A nanobody against a SWIM-type domain-containing protein

Let us begin with a phenylalanine. It sits on a strand of our target, a SWIM-type domain-containing protein, just before a helix rich in acidic residues, and nanobody side chains gather around it. All the structures and binding effects we will discuss are computed, and none is measured.

Here is the target: MNKDLDRIQSIVSEKRVKLHVFKPTQRKIWTVVGKGQEHWIDPDSNYCSCPGFYFGKLIGKTICYHLESAHLARHQNQVEEIVFSDDEFSDFLSGLIDDL

And here is the starting nanobody: QVQLVESGGGVVQPGRSLRLSCAASGSIFRTITVGWYRQAPGKQRELVASITADGDYTNYADSVKGRFTISRDNSKNTMYLQMNSLKPEDTAVYYCYAYGFYRRRGGSLDFPEYWGQGTQVTVSS

Modelled complex:
């Protein structure tokens, strides 16, 4: 049964892996639109803000399907990149932190 | 809700110019990044240009850099794409695109994403 594989492929093909680039500093924030909400991720350090990642780490899992989706999207060049101004960074980041 | 309506497409000869407009309904236009994507038959949709909410930063595909200029007029809730020196490979349906974030009361982020219906640009002799 490959429910996670189907889910990962859907996330990638629907462009739900987003890279937000803030200019001019070039700061970057990755998110994945999951079921019903946006998750903050860092695919370089294998971090995701979702409960599945947090509780999975406690039982020895290393990756959630959001992270798998981000890795696949980057490999397949299916990441949607959006540019924002640095003036928006503090509001964006504080909003993500408040959702954790 | 935001609706995006493109206009200004058409058929032109190579080397000519067109100006696309995207009119937005709704109050959040001033707070979101807007841009243009295009899709040629049999190809995937690609970013053409985008401009930040404040208008201070733009982004262009390499294939259009120097020929296309994106701008926005937040007082009219309208975005423009000036397309100069058009080439046959610019032939595509051009879509207005908007993406942003805003904080709902209570602290949650919302990430609105909107697409227009598309306008055809055809460059042929």
């Amino acid at each position: 049964m490959n429910k996670d594989l189907d889910r990962i492929q859907s996330i990638v093909s629907e462009k739900r892996v987003k890279l937000h680039v803030f200019k001019p500093t070039q700061r970057k924030i990755w998110t994945v639109v999951g079921k019903g909400q946006e998750h903050w991720i860092d695919p370089d350090s294998n971090y995701c803000s979702c409960p599945g990642f947090y509780f999975g780490k406690l039982i020895g899992k290393t990756i959630c399907y959001h992270l798998e989706s981000a890795h696949l999207a980057r490999h397949q060049n299916q990441v949607e990149e959006i540019v924002f101004s640095d003036d928006e960074f503090s509001d964006f980041l504080s909003g993500l932190i408040d959702d954790l | 809700q935001v609706q995006l309506v493109e206009s200004g497409g058409g058929v032109v000869q190579p080397g000519r110019s067109l100006r696309l407009s995207c009119a937005a309904s709704g109050s959040i236009f001033r707070t979101i990044t807007v841009g243009w994507y295009r899709q040629a038959p049999g190809k995937q949709r690609e970013l053409v240009a985008s401009i930040t909410a404040d208008g201070d930063y733009t982004n262009y595909a390499d294939s259009v850099k120097g020929r296309f200029t994106i701008s926005r007029d937040n007082s009219k809730n309208t975005m423009y794409l000036q397309m100069n020196s058009l080439k046959p490979e610019d032939t595509a349906v051009y879509y207005c695109y908007a993406y942003g974030f805003y904080r709902r009361r209570g602290g949650s982020l919302d990430f609105p994403e909107y697409w227009g219906q598309g306008t055809q640009v055809t460059v042929s002799s």

We number each chain sequentially, with no antibody scheme. That phenylalanine is the target's F84, approached by the binder's T52 from CDR2 and Y99 and F101 from CDR3. Substitutions are always in the binder, and each variant is compared with the current lead, the best design so far.

When introduced into this binder, A53S has no predicted effect on binding. This CDR2 alanine has no steady contact, while the serine hydrogen-bonds to the target's E88. An exposed hydrogen bond may only replace one with water. We keep the starting design.

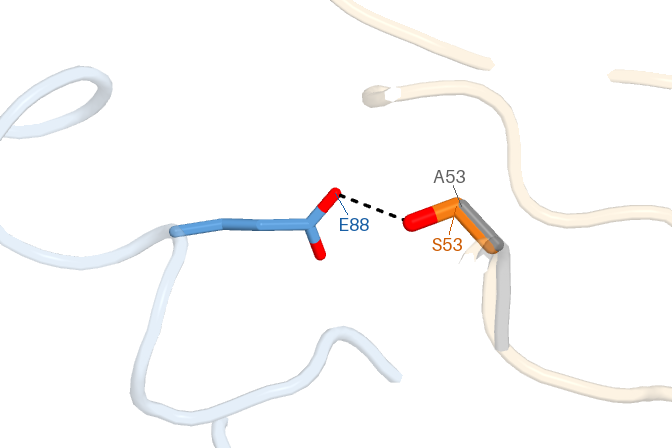
A53S beside the target's E88, with the old side chain in gray, the new one in orange and the target in blue. Dashes in these pictures mark polar contacts in a single prediction; the text goes by what most predictions agree on, which may be fewer bonds.

Relative to the current lead, L109N is predicted to bind worse. The CDR3 leucine rests against G95 and L96 on the target's helix, and the variant cannot be placed reliably. A polar amide presumably suits that nonpolar patch poorly.

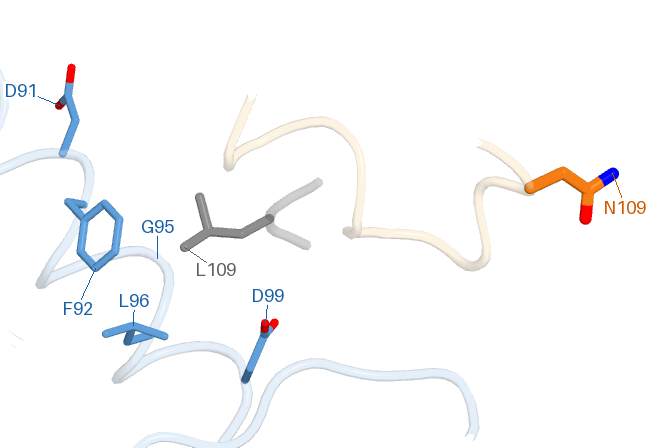
L109N laid onto the lead's pose, near the target's F92, G95 and L96.

Carrying Y57R, F101I and F111Y, the nanobody is predicted to be a far weaker binder. In the lead, Y57 of CDR2 lies against the target's K23, P24 and S85, F101 against F84, E88, D91 and F92, and F111 of CDR3 against E38 and F92. Three aromatic positions change together and no dependable pose emerges, so we cannot divide the blame.

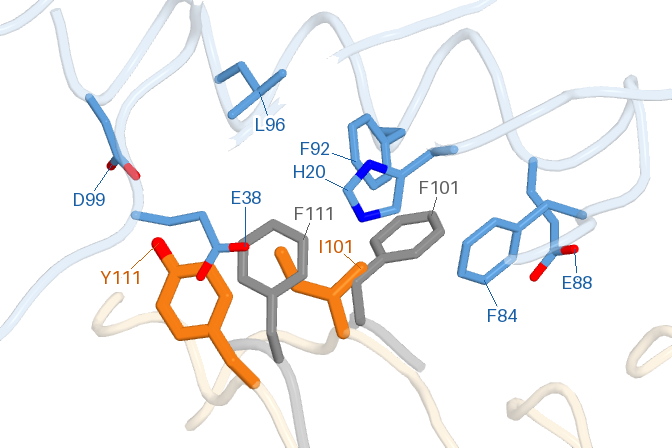
F111Y and F101I laid onto the lead's pose, near the target's E38, F84, E88 and F92.

With G100I, F101Y and D110E in place, the target is predicted to be engaged less well. In CDR3, G100 only grazes the target's F84, and D110 has no lasting partner. The variant's pose is uncertain, but the hydroxyl added at 101 may fit poorly near the target's F84 and F92.

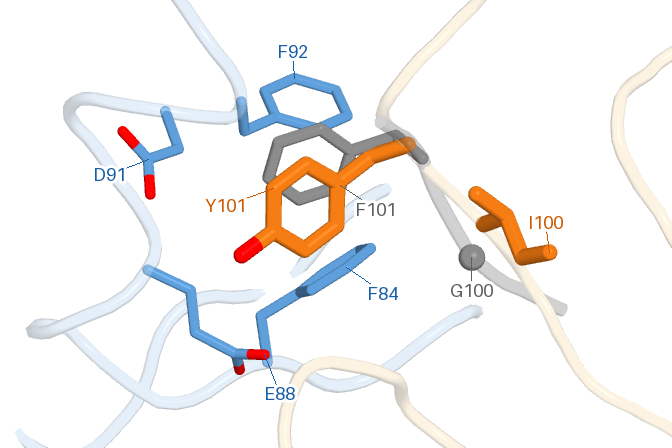
F101Y and G100I near the target's F84, E88, D91 and F92.

As long as Y57T and F101L are included, the binder is expected to fall far short of the current lead. Both replace an aromatic ring with something smaller, and no trustworthy pose results. Lost packing is plausible at either position.

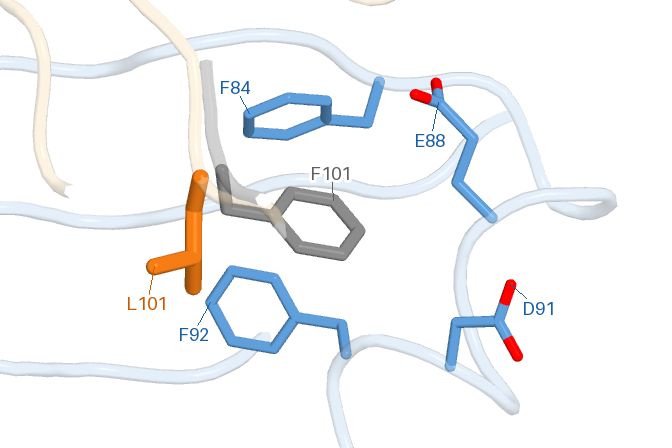
F101L laid onto the lead's pose, near the target's F84, E88, D91 and F92.

Introduced together, T33V, G100I and G107T leave predicted binding about the same. In CDR1, T33 touches the target's I82 and hydrogen-bonds to the backbone of V83; valine gives up that bond and touches both I82 and F84. Neither new CDR3 side chain finds a steady partner. The pose shifts, with CDR2 gaining backbone hydrogen bonds to the target's E88 while the binder's R103 loses the target's S94 and D98. Gains and losses may cancel, and the lead stands.

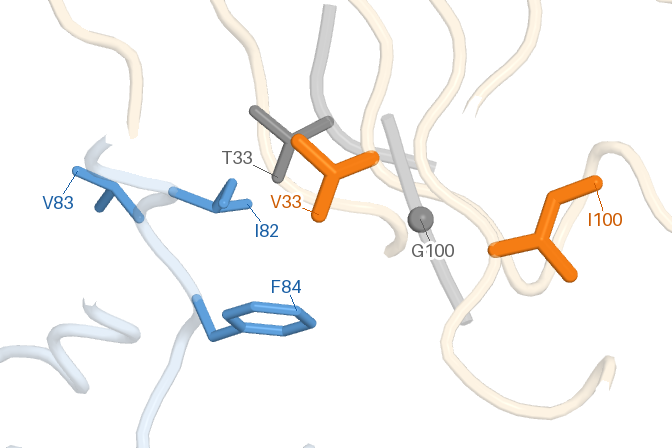
T33V and G100I beside the target's I82, V83 and F84.

Relative to the current lead, D54N is predicted to bind better. This CDR2 aspartate hydrogen-bonds to the target's S85 but sits near D87, another negative charge. Asparagine only brushes both, and the binder's D56 takes over the bond to S85, itself approaching D87. Removing a charge beside an acidic helix likely eases repulsion. D54N is carried forward.

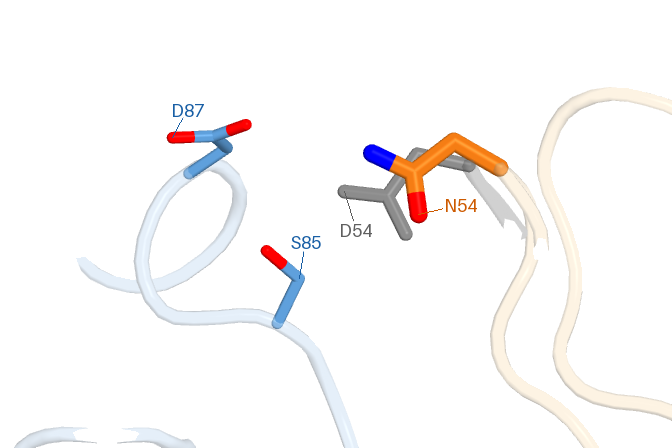
D54N beside the target's S85 and D87.

Carrying Y57Q, Y99F and R104S, the nanobody is expected to be a much weaker binder. Y57 loses the ring that meets the target's K23 and P24. Y99, which lies against the target's K18, H20, I82 and F84, loses the hydroxyl that can hydrogen-bond to H20. R104 has no steady contact in this lead, so the tyrosines are likelier causes, though we have no reliable pose to check.

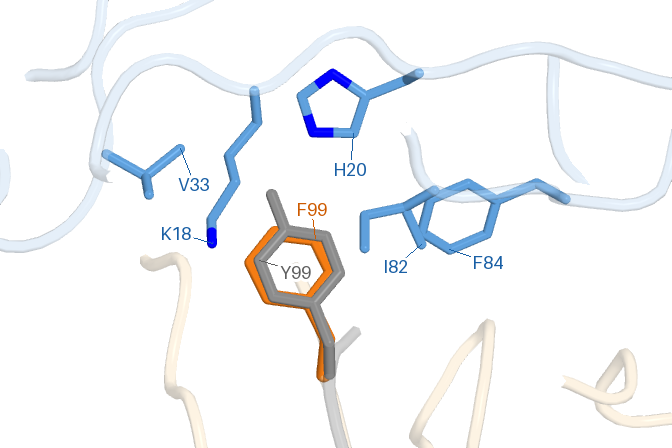
Y99F laid onto the lead's pose, near the target's K18, H20, I82 and F84.

With F101W and S108G in place, the target is predicted to be engaged better. Tryptophan keeps the phenylalanine's contacts and adds a hydrogen bond to the target's E88. Nearby in CDR3, S108 merely skims the target's D99, whereas glycine makes a backbone-to-backbone hydrogen bond with G95, perhaps because it lets the loop bend more freely. Either could be responsible, and both join the lead.

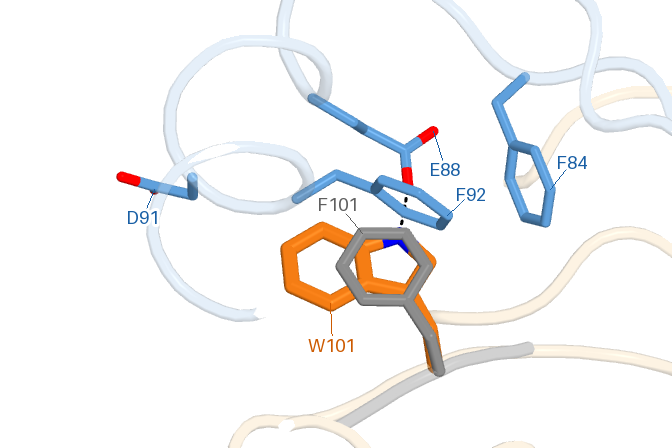
F101W among the target's F84, E88, D91 and F92.

As long as Y57R is included, the binder is expected to trail the current lead badly. Here the tyrosine changes alone, and no convincing pose remains. Its flat ring probably suits the target's P24 and the hydrocarbon stem of K23, while arginine would bring a positive charge toward that lysine. This could also explain the earlier losses involving position 57.

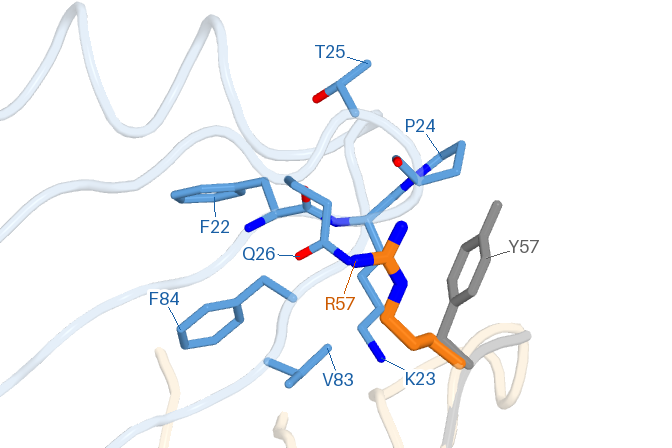
Y57R laid onto the lead's pose, near the target's K23 and P24.

When introduced into this binder, Y102F and D110E have no appreciable effect on predicted binding. Neither original CDR3 residue has a steady contact, and the new glutamate only grazes the target's E38. We keep the lead, and D110E now looks an unlikely cause of the earlier loss it shared in.

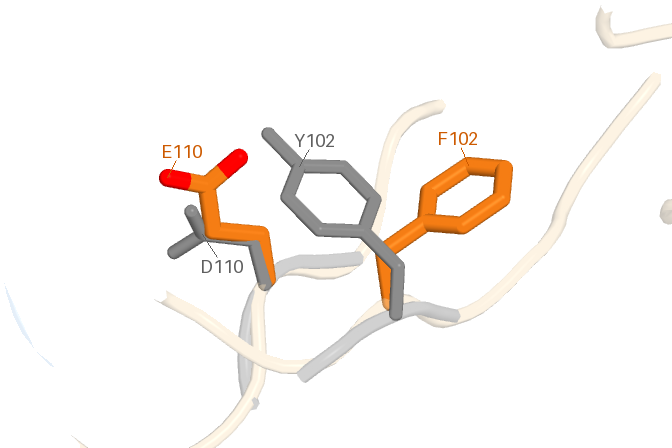
D110E and Y102F, with no target residue close enough to draw.

Relative to the current lead, the variant with R30S, I32Y and A53S is predicted to bind better. CDR1 positions 30 and 32 have no steady contact before or after, and S53 just brushes the target's E88. The binder's T33 does gain packing against F84, but the contacts explain little. All three are carried forward.

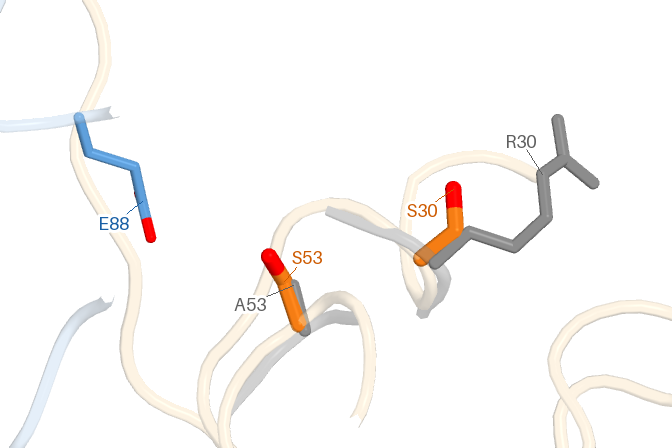
A53S and R30S, shown with the target's E88.

Carrying N59P, Y102F and R105P, the nanobody is predicted to be a stronger binder. In CDR2, proline settles against the target's V83, which asparagine hardly reached. Positions 102 and 105 stay clear of the target, though a proline could stiffen CDR3. In the framework, R45 gains a salt bridge to the target's E80 while nearing the like-charged K15, and Q44 loses a hydrogen bond to Q78. We cannot single out a cause, and the set becomes the lead.

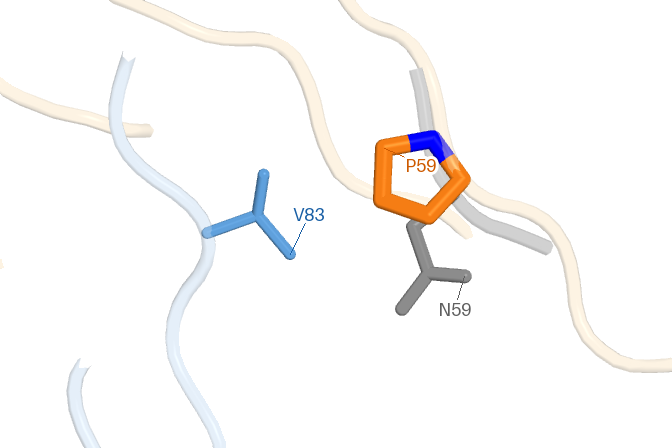
N59P beside the target's V83.

With D56Q in place, the target is predicted to be engaged about as well as before. The CDR2 aspartate's hydrogen bond to the target's S85 goes, as does its charge near D87, and the binder's N54 picks up the bond. These neighbors seem able to trade that job. The lead is unchanged.

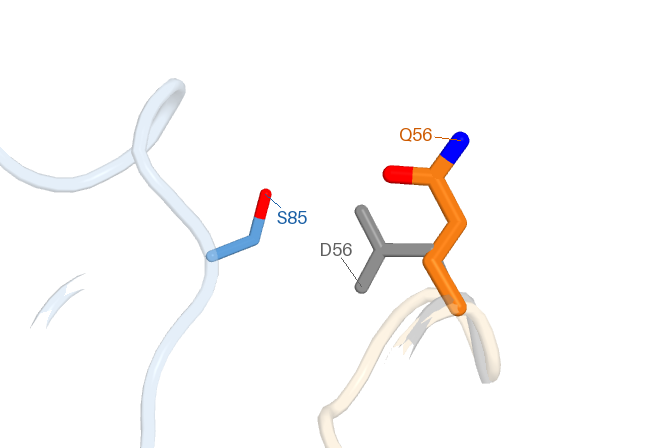
D56Q beside the target's S85.

As long as T33I, L109V and F111Y are included, the binder is expected to underperform the current lead by a wide margin. Isoleucine loses the hydrogen bond to the backbone of the target's V83. The shorter valine keeps the target's G95 but loses F92 and L96, and tyrosine keeps E38 and F92 but loses H20, T31 and V33. Since a variant with T33V held level without that bond, thinner CDR3 packing is the likelier explanation.

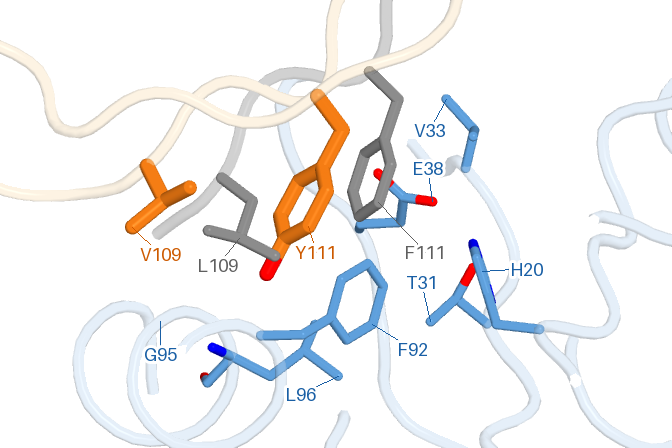
F111Y and L109V near the target's H20, T31, V33, E38, F92, G95 and L96.

Introduced together, W101F, P105R and G107S sharply impair predicted binding. Phenylalanine keeps the packing at 101 but loses the hydrogen bond to the target's E88, which the binder's S53 now makes. Neither R105 nor S107 has a steady contact, and the binder's R103 lets go of the target's S94. Such modest contact changes hardly explain so large a loss.

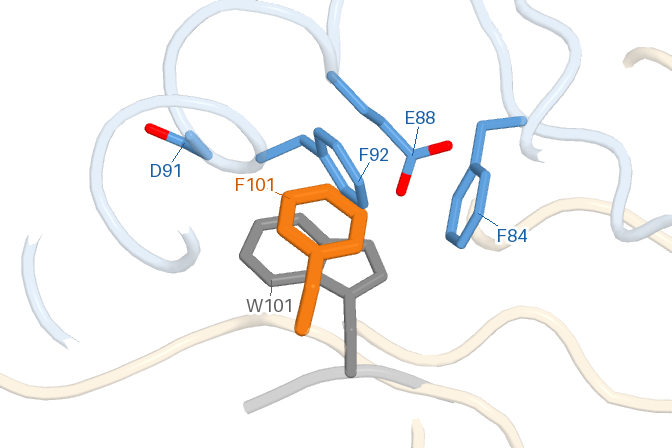
W101F near the target's F84, E88, D91 and F92.

Relative to the current lead, the variant with S53D, Y99I and G107W is predicted to bind far worse. No pose is dependable, but each substitution has a possible cost. Aspartate puts a negative charge near the target's E88, isoleucine removes the ring and hydroxyl facing H20, and tryptophan adds bulk where glycine skirts D98 and D99.

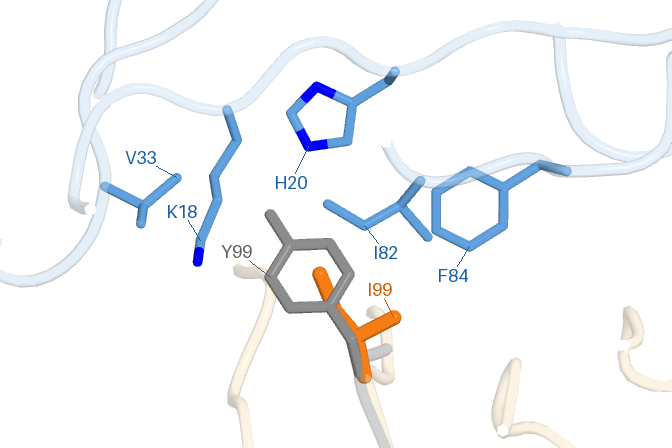
Y99I laid onto the lead's pose, near the target's K18, H20, I82 and F84.

Carrying W101F alone, the nanobody is expected to bind about as well as the current lead. The packing stays, and losing the hydrogen bond to the target's E88 appears to cost little. This suggests that S108G contributed to the earlier gain, and that the loss with P105R and G107S depended on one or both of them. We retain tryptophan.

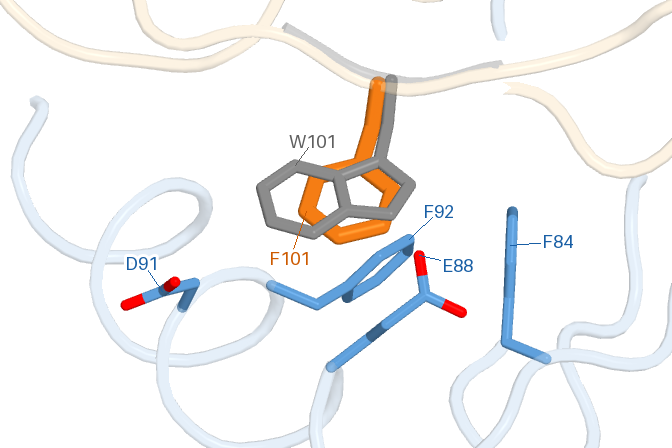
W101F among the target's F84, E88, D91 and F92.

Our best design therefore carries R30S, I32Y, A53S, D54N, N59P, F101W, Y102F, R105P and S108G. Its modelled interface is confident, and it is predicted to bind far better than the start.

Here is its sequence: QVQLVESGGGVVQPGRSLRLSCAASGSIFSTYTVGWYRQAPGKQRELVASITSNGDYTPYADSVKGRFTISRDNSKNTMYLQMNSLKPEDTAVYYCYAYGWFRRPGGGLDFPEYWGQGTQVTVSS

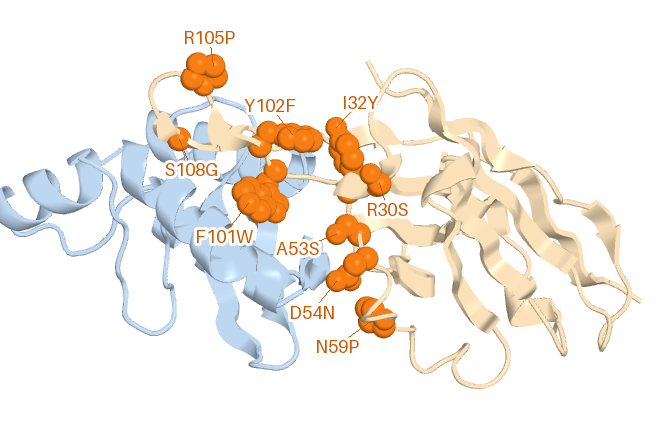
The final complex, with the target pale blue, the binder pale orange and side chains that differ from the start as orange spheres.

So what does this target want? The predictions favor nonpolar packing around its F84 and F92, with phenylalanine or tryptophan at binder position 101, leucine at 109 and phenylalanine at 111. They favor tyrosine at 57 against the target's K23 and P24, and tyrosine at 99 against H20 and F84, although among these binder positions only 57, 101 and 109 are changed alone. At the edges, they favor neutral asparagine at 54 near the target's D87 and, more tentatively, proline at 59 against V83 and glycine at 108 beside G95.

The predictions argue against arginine at 57, asparagine at 109 and, with less certainty, smaller or hydroxyl-bearing replacements at 101 and 111 or added negative charge facing the acidic helix. An extra hydrogen bond to the target's E88 brings little by itself, so preserve the packing first.